Substitutions in a minibinder against a cyanobacterial cysteine dioxygenase family protein

The target was a cysteine dioxygenase type I superfamily protein from Cyanophyceae, possibly a single domain of it.

Target sequence: MDTLDLDFLFHQLLCYRDKTKDNMSLGSWLQCQMKGRSFPSLHHLPFRPNTYTRNCIAKEALEDCNSCDQRFEALILCWDKQVKTRIHGHPAFSFYHVVSGVFEIDTFSCTSQSKLQLEDTQTFLPADTTWFSGQAGRYDNWIHSVRCLEAGLTFHIYSEDAQKGIVL

Starting binder: MRIEELAWIDSRGRRIEAKIIMEKLPGGRWKVKVIVLIIDPEGISQVTITYFFKAKSAEEVFRRTLELIRRRQ

Modelled complex:
């Protein structure tokens, strides 16, 4: 059985990003690299009832330049069942992979009158992936909420701190 | 591969032990694994994170990593 080396995967992602000019391909590339491989044991990460934990496991640390460039990060979230996020936006690139558990994602659009309209609801099972490649400098990409139906772990890649996403 | 180990008492009186494992990768990038143990009367917790950044020397990597650890306190 071939087990993912998450540090190596993250390094290869940075290399791929640096070589390609097409950020629209990051999600499919990640999915391809992860195909047929299992996650290492993550049971050491903290679990808290009635919430989720955010555990950053890898992060791009930029040089001393003062430019507001993207800092890619990788996280594992540990979820209790029935936990639901607020409806929120995201930075330019977001990638999710279900390690364990069952999750439901409601995706929204925002009308010209600032009203949210539910566009899609999709259930994700272990090994499922989903991603969105949006616009740099915006934090209203991929407006959605996530609900955990069965407790588990999700793996996340973001092009910068996802907490900058607008909350609606 | 270079390994550095540090220990100190933080402002809250907790014992902090850090292990920093530095590895140079192709293309001038460094992989820096930081393992921090936080030891207090309530128990021991561990935080592990890997940083990736470009640097020209191990000394630069170590200095920058110490700064990153300090910011997380």
């Amino acid at each position: 059985m071939d087990t993912l080396d998450l540090d190596f995967l993250f390094h290869q992602l940075l290399c791929y990003r640096d070589k390609t000019k097409d950020n629209m391909s990051l999600g499919s590339w990640l999915q391809c690299q992860m195909k047929g491989r299992s996650f290492p044991s993550l049971h050491h990460l903290p679990f808290r009832p009635n919430t989720y934990t955010r555990n950053c496991i890898a992060k791009e640390a930029l040089e001393d330049c003062n430019s507001c460039d993207q800092r890619f990060e990788a996280l594992i979230l540990c979820w209790d069942k029935q936990v639901k996020t607020r409806i929120h936006g995201h930075p330019a690139f977001s990638f999710y992979h279900v390690v364990s558990g069952v999750f439901e994602i409601d995706t929204f659009s925002c009308t010209s009158q600032s009203k949210l309209q539910l566009e899609d609801t999709q259930t994700f099972l272990p090994a499922d992936t989903t991603w969105f490649s949006g616009q740099a400098g915006r934090y209203d990409n991929w407006i959605h909420s996530v609900r955990c139906l069965e407790a588990g772990l999700t793996f996340h890649i973001y092009s910068e701190d996802a907490q900058k996403g607008i909350v609606l | 591969m270079r390994i550095e180990e540090l220990a100190w008492i933080d402002s809250r009186g907790r014992r902090i032990e850090a292990k920093i494992i530095m590895e140079k990768l192709p293309g001038g990038r460094w992989k820096v694994k930081v393992i921090v143990l936080i030891i207090d009367p309530e128990g021991i917790s561990q935080v592990t994170i890997t940083y990736f950044f470009k640097a020209k020397s191990a000394e630069e990597v170590f200095r920058r990593t110490l700064e990153l650890i300090r910011r997380r306190q």

All structures and outcomes here came from computational prediction, and none was measured in an experiment.

1. The first mutant carried V34A, in binder strand 3, where the valine had no steady contact with the target. It underperformed the starting sequence in silico, so that sequence remained the working design. Alanine made no steady contact either, so the cost may have lain in the binder's own fold.

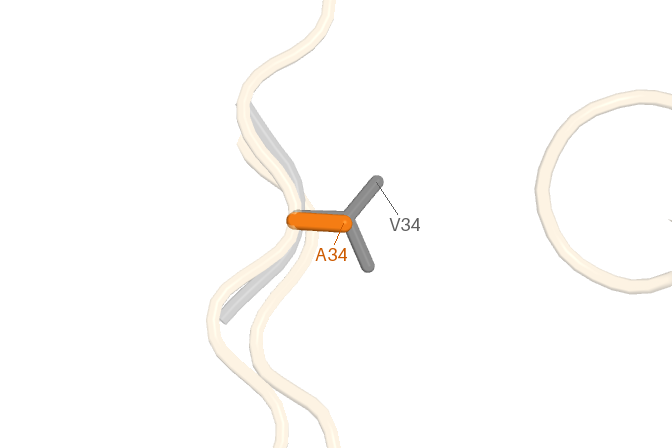
V34A, with no target residue near enough to draw; close-ups show old side chains in gray, new ones in orange and target residues in blue. Here and below, any dashes link polar atoms that lie close in one sampled model; the discussion ignores those that don't recur across predictions.

2. K33E replaced a strand 3 lysine that grazed target D7, and E60R a helix glutamate near target E63. The pair underperformed. R60 formed a salt bridge with target E63, but E33 put a negative charge beside target D7. That repulsion may have outweighed the gain, though the substitutions were not separated.

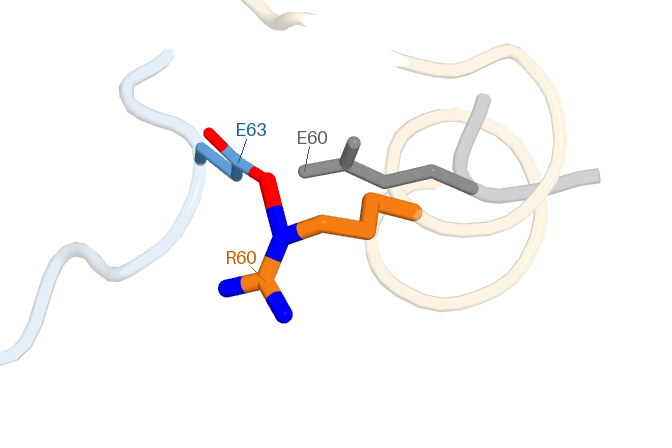
E60R beside target E63.

3. T50S altered a strand 4 threonine that packed against and hydrogen-bonded to target D7, while its backbone paired with target I57 and K59. This mutant outperformed the working design in silico and replaced it. Serine kept the hydrogen bonds without the packing, binder K33 gained a salt bridge to D7, and binder R29 reached target H11. Losing the methyl group probably let D7 settle more comfortably against the binder.

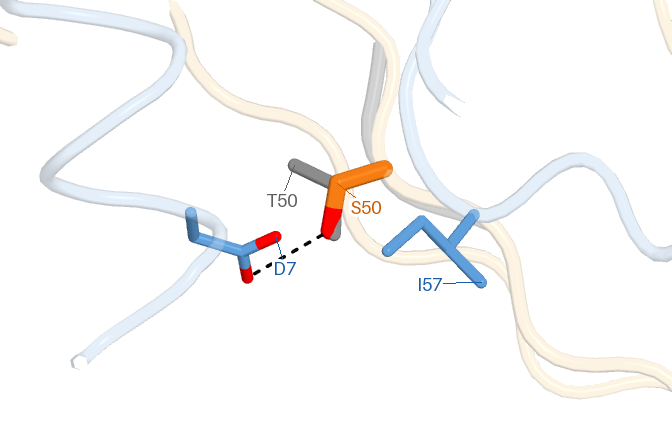
T50S with target D7 and I57.

4. F52R changed a strand 4 phenylalanine that lay against target helix residues D7, F10, H11 and L14 and made backbone hydrogen bonds to target K59 and A61. It underperformed by a wide margin, and the binder could no longer be placed with confidence. A flexible, charged side chain was presumably a poor substitute for a ring on this largely nonpolar patch.

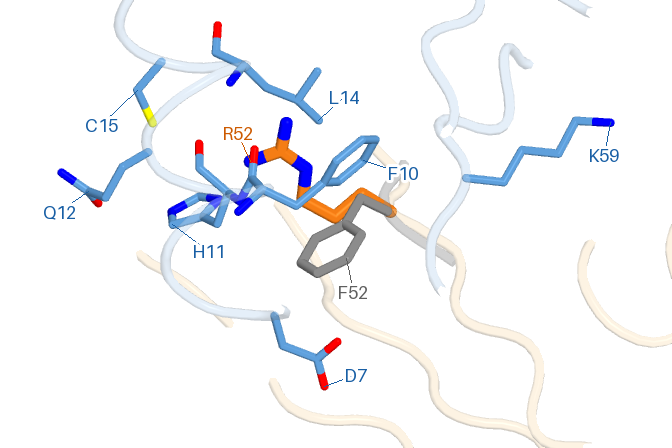
F52R, laid onto the working design's pose, with target D7, F10, H11, L14 and K59.

5. L25Y and T48V came together; the leucine rested on target H11, and the threonine only brushed target C56 and I57. The mutant ran about level with the working design and was not kept. Both new residues repeated the old contacts, suggesting some tolerance at these positions.

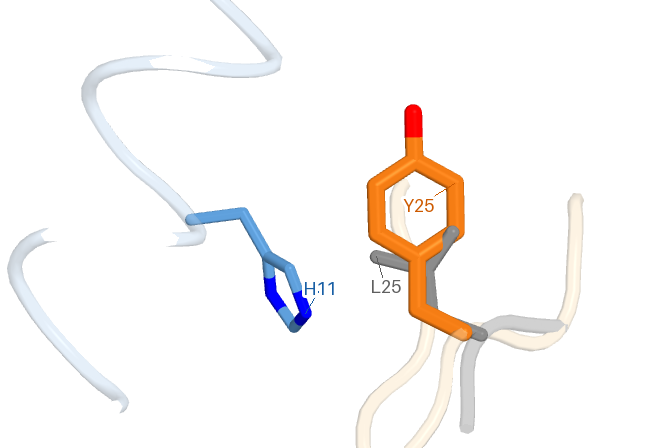
L25Y beside target H11.

6. S50L put leucine in place of the serine hydrogen-bonded to target D7. In silico it underperformed badly, with no reliable placement of the binder. Leucine lacks the hydroxyl and was probably too bulky for a site where serine had already been preferred to threonine.

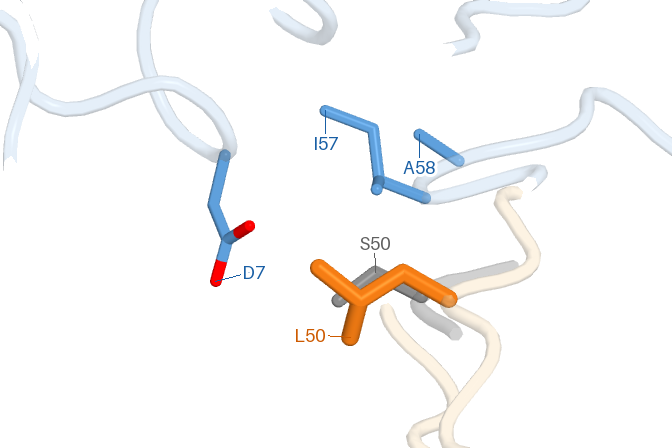
S50L with target D7, I57 and A58.

7. I49L reshaped a strand 4 side chain that sat against target C56 and I57. The mutant underperformed, although leucine retained both contacts and added target A58. The contacts did not explain this; isoleucine's greater preference for β-strands might.

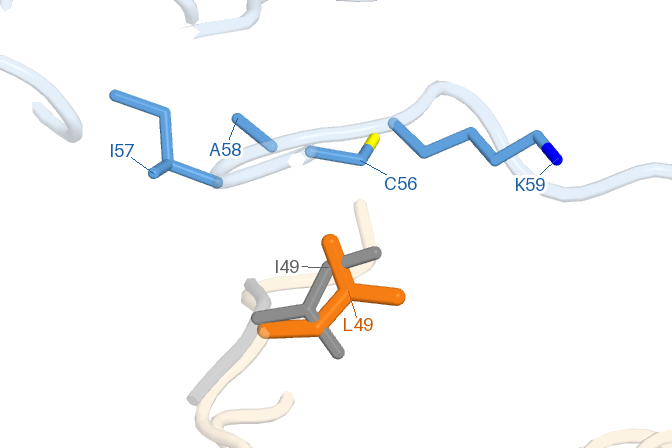
I49L with target C56, I57, A58 and K59.

8. A18V and P26D both fell in strand 2, where the alanine had no steady target partner and the proline skimmed target H11. The result was essentially a tie, and neither was carried forward. The new residues engaged the target no more than the old, and binder R29 lost its contact with H11 at no apparent cost.

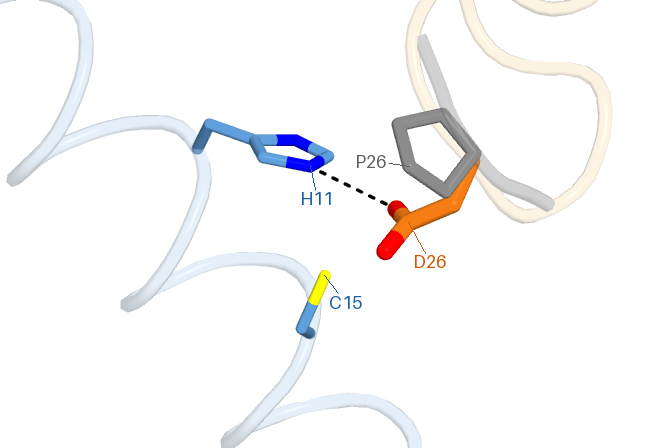
P26D with target H11 and C15.

9. K31H and S50Q changed two partners of target D7: a lysine that packed and formed a salt bridge there, and the hydrogen-bonding serine. This mutant heavily underperformed, and its docking was uncertain. Glutamine may have crowded the site, as leucine seemed to, and a mostly neutral histidine would weaken the charge pairing. Either could have been responsible.

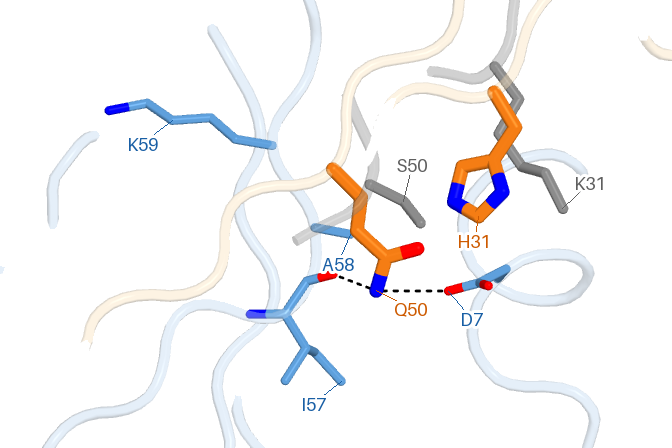
S50Q and K31H with target D7, I57, A58 and K59.

10. F53Y added a hydroxyl to the strand 4 ring resting on target A61. It roughly matched the working design in silico and was not adopted. Tyrosine made the same contact, so the ring appeared to matter more than the hydroxyl.

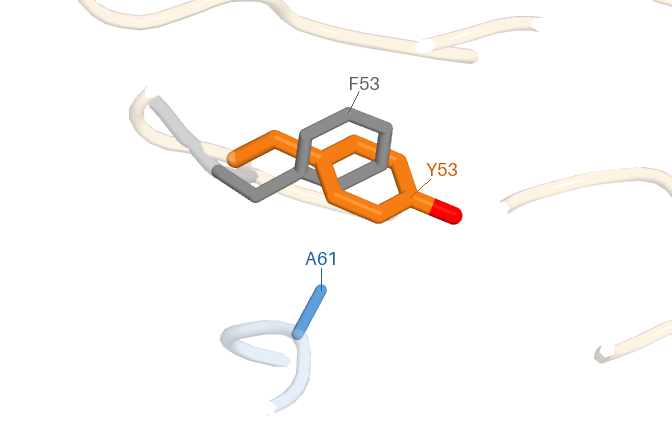
F53Y beside target A61.

11. Y51I, at a tyrosine lying against target K59, was combined with F53Y, over target A61. Together they outperformed the working design in silico, and both were carried forward. I51 touched K59 and also A61, Y53 stayed on A61, and binder I49 now reached K59. Since F53Y alone had been neutral, Y51I probably supplied the gain, perhaps because a compact, β-branched side chain fitted the paired strands more closely.

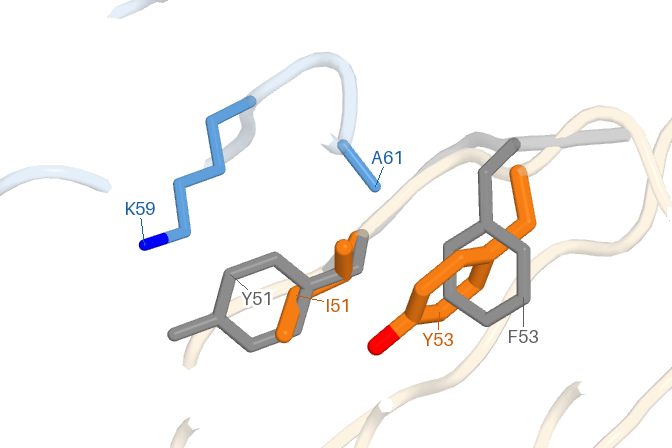
Y51I and F53Y with target K59 and A61.

12. R29L was paired with I51L. The arginine lay along target L14 and formed a salt bridge with target D18, near target R17, while the isoleucine covered target K59 and A61. The mutant underperformed severely. L29 merely grazed target H11, L51 scarcely reached K59, and binder I49 lost K59 too, so two parts of the interface seemed to have loosened at once.

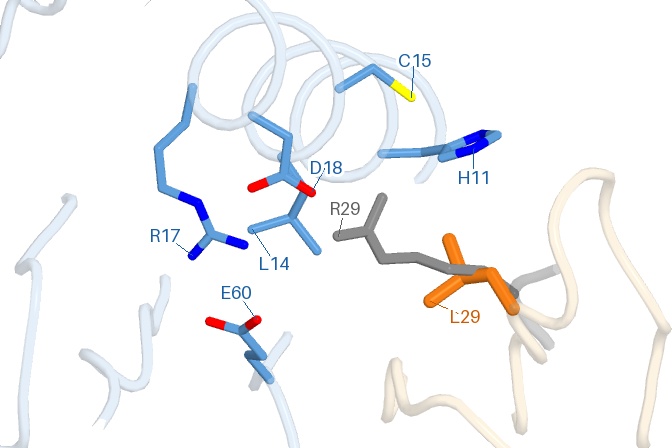
R29L with target H11, L14, R17 and D18.

13. S50D and F52Y altered the serine bonded to target D7 and the ring against target D7, F10, H11 and L14. The pair greatly underperformed, leaving no trustworthy model of the complex. Aspartate could have repelled D7, and the tyrosine hydroxyl could have been buried unfavorably, but their shares could not be told apart.

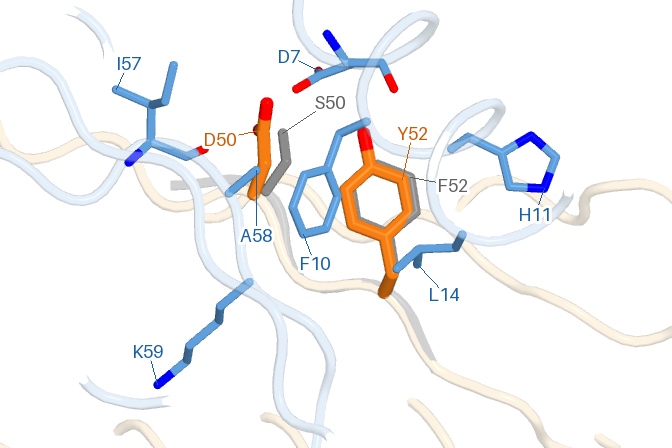
S50D and F52Y, laid onto the working design's pose, with target D7, F10, H11, L14 and I57.

14. K33G and Y53G removed the side chains that formed a salt bridge with target D7 and covered target A61, respectively. This mutant underperformed. G33 had no steady contact and G53 only brushed target A61 and D64, although binder P26 and R29 picked up contacts with target H11. The lost interactions, or the flexibility of two glycines in a sheet, could have accounted for it.

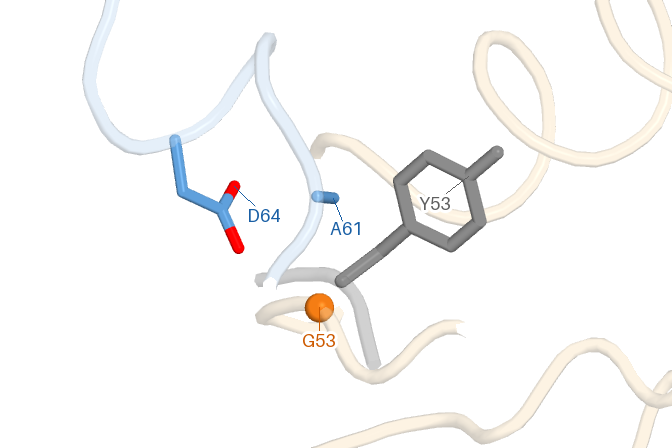
Y53G with target A61 and D64.

15. R29L was then made alone, removing the arginine that met target L14 and D18. It underperformed in silico, with leucine making only a glancing contact with target H11. Arginine's reach and charge apparently suited this spot despite nearby target R17. The drop was smaller than in mutant 12, suggesting that I51L had added a cost there.

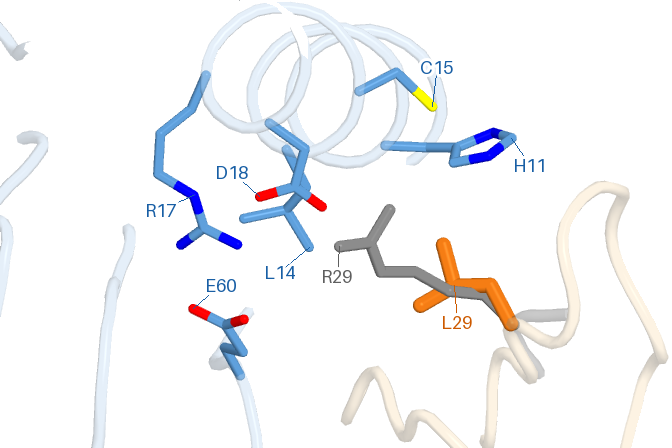
R29L among target H11, L14, C15, R17 and D18.

16. F52N replaced the ring against target D7, F10, H11 and L14, while Y53F restored phenylalanine over target A61. The mutant underperformed by a large margin and could not be docked convincingly. Phenylalanine had served at position 53 before, so the likelier cause was the small, polar asparagine leaving the helix patch uncovered.

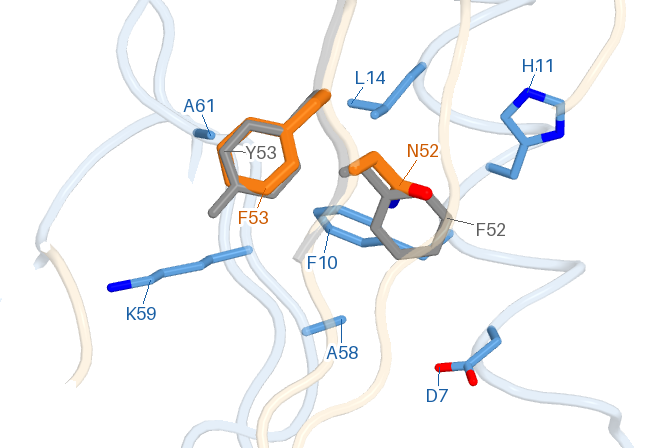
F52N and Y53F, laid onto the working design's pose, with target D7, F10, H11, L14 and A61.

The best design was mutant 11, which carried T50S, Y51I and F53Y. It far outperformed the starting binder in silico, and its interface was predicted with confidence.

Final binder: MRIEELAWIDSRGRRIEAKIIMEKLPGGRWKVKVIVLIIDPEGISQVTISIFYKAKSAEEVFRRTLELIRRRQ

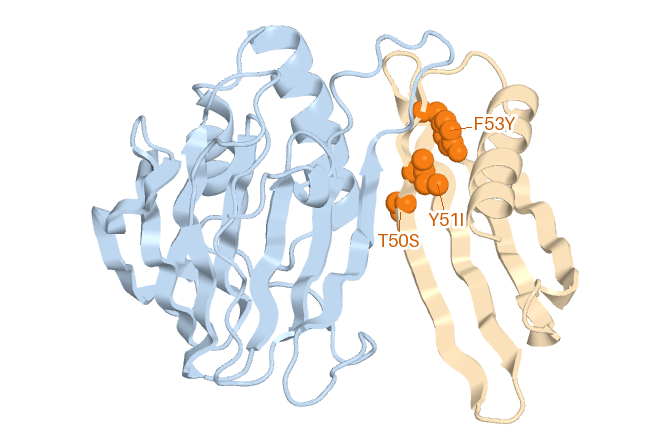
The final complex, with the target in pale blue, the binder in pale orange and the substituted side chains as orange spheres.

The predictions favored a binder strand that paired its backbone with target I57, K59 and A61 through positions 50 and 52. On one face of that strand, they called for phenylalanine at 52 against target F10, H11 and L14, and a small serine at 50 hydrogen-bonded to target D7. On the other, they preferred β-branched isoleucines at 49 and 51, over target C56, I57, K59 and A61, and accepted either phenylalanine or tyrosine at 53.

Around this core, the favored side chains were positive: binder K31 and K33 for target D7, and binder R29 for target D18. The changes to avoid were bulk at 50, a charged or small polar residue at 52, leucine at 29 or 49, and trimming binder V34 to alanine. Acids near target D7, leucine at 51 and glycines in the sheet also looked unfavorable, though that evidence came only from paired substitutions.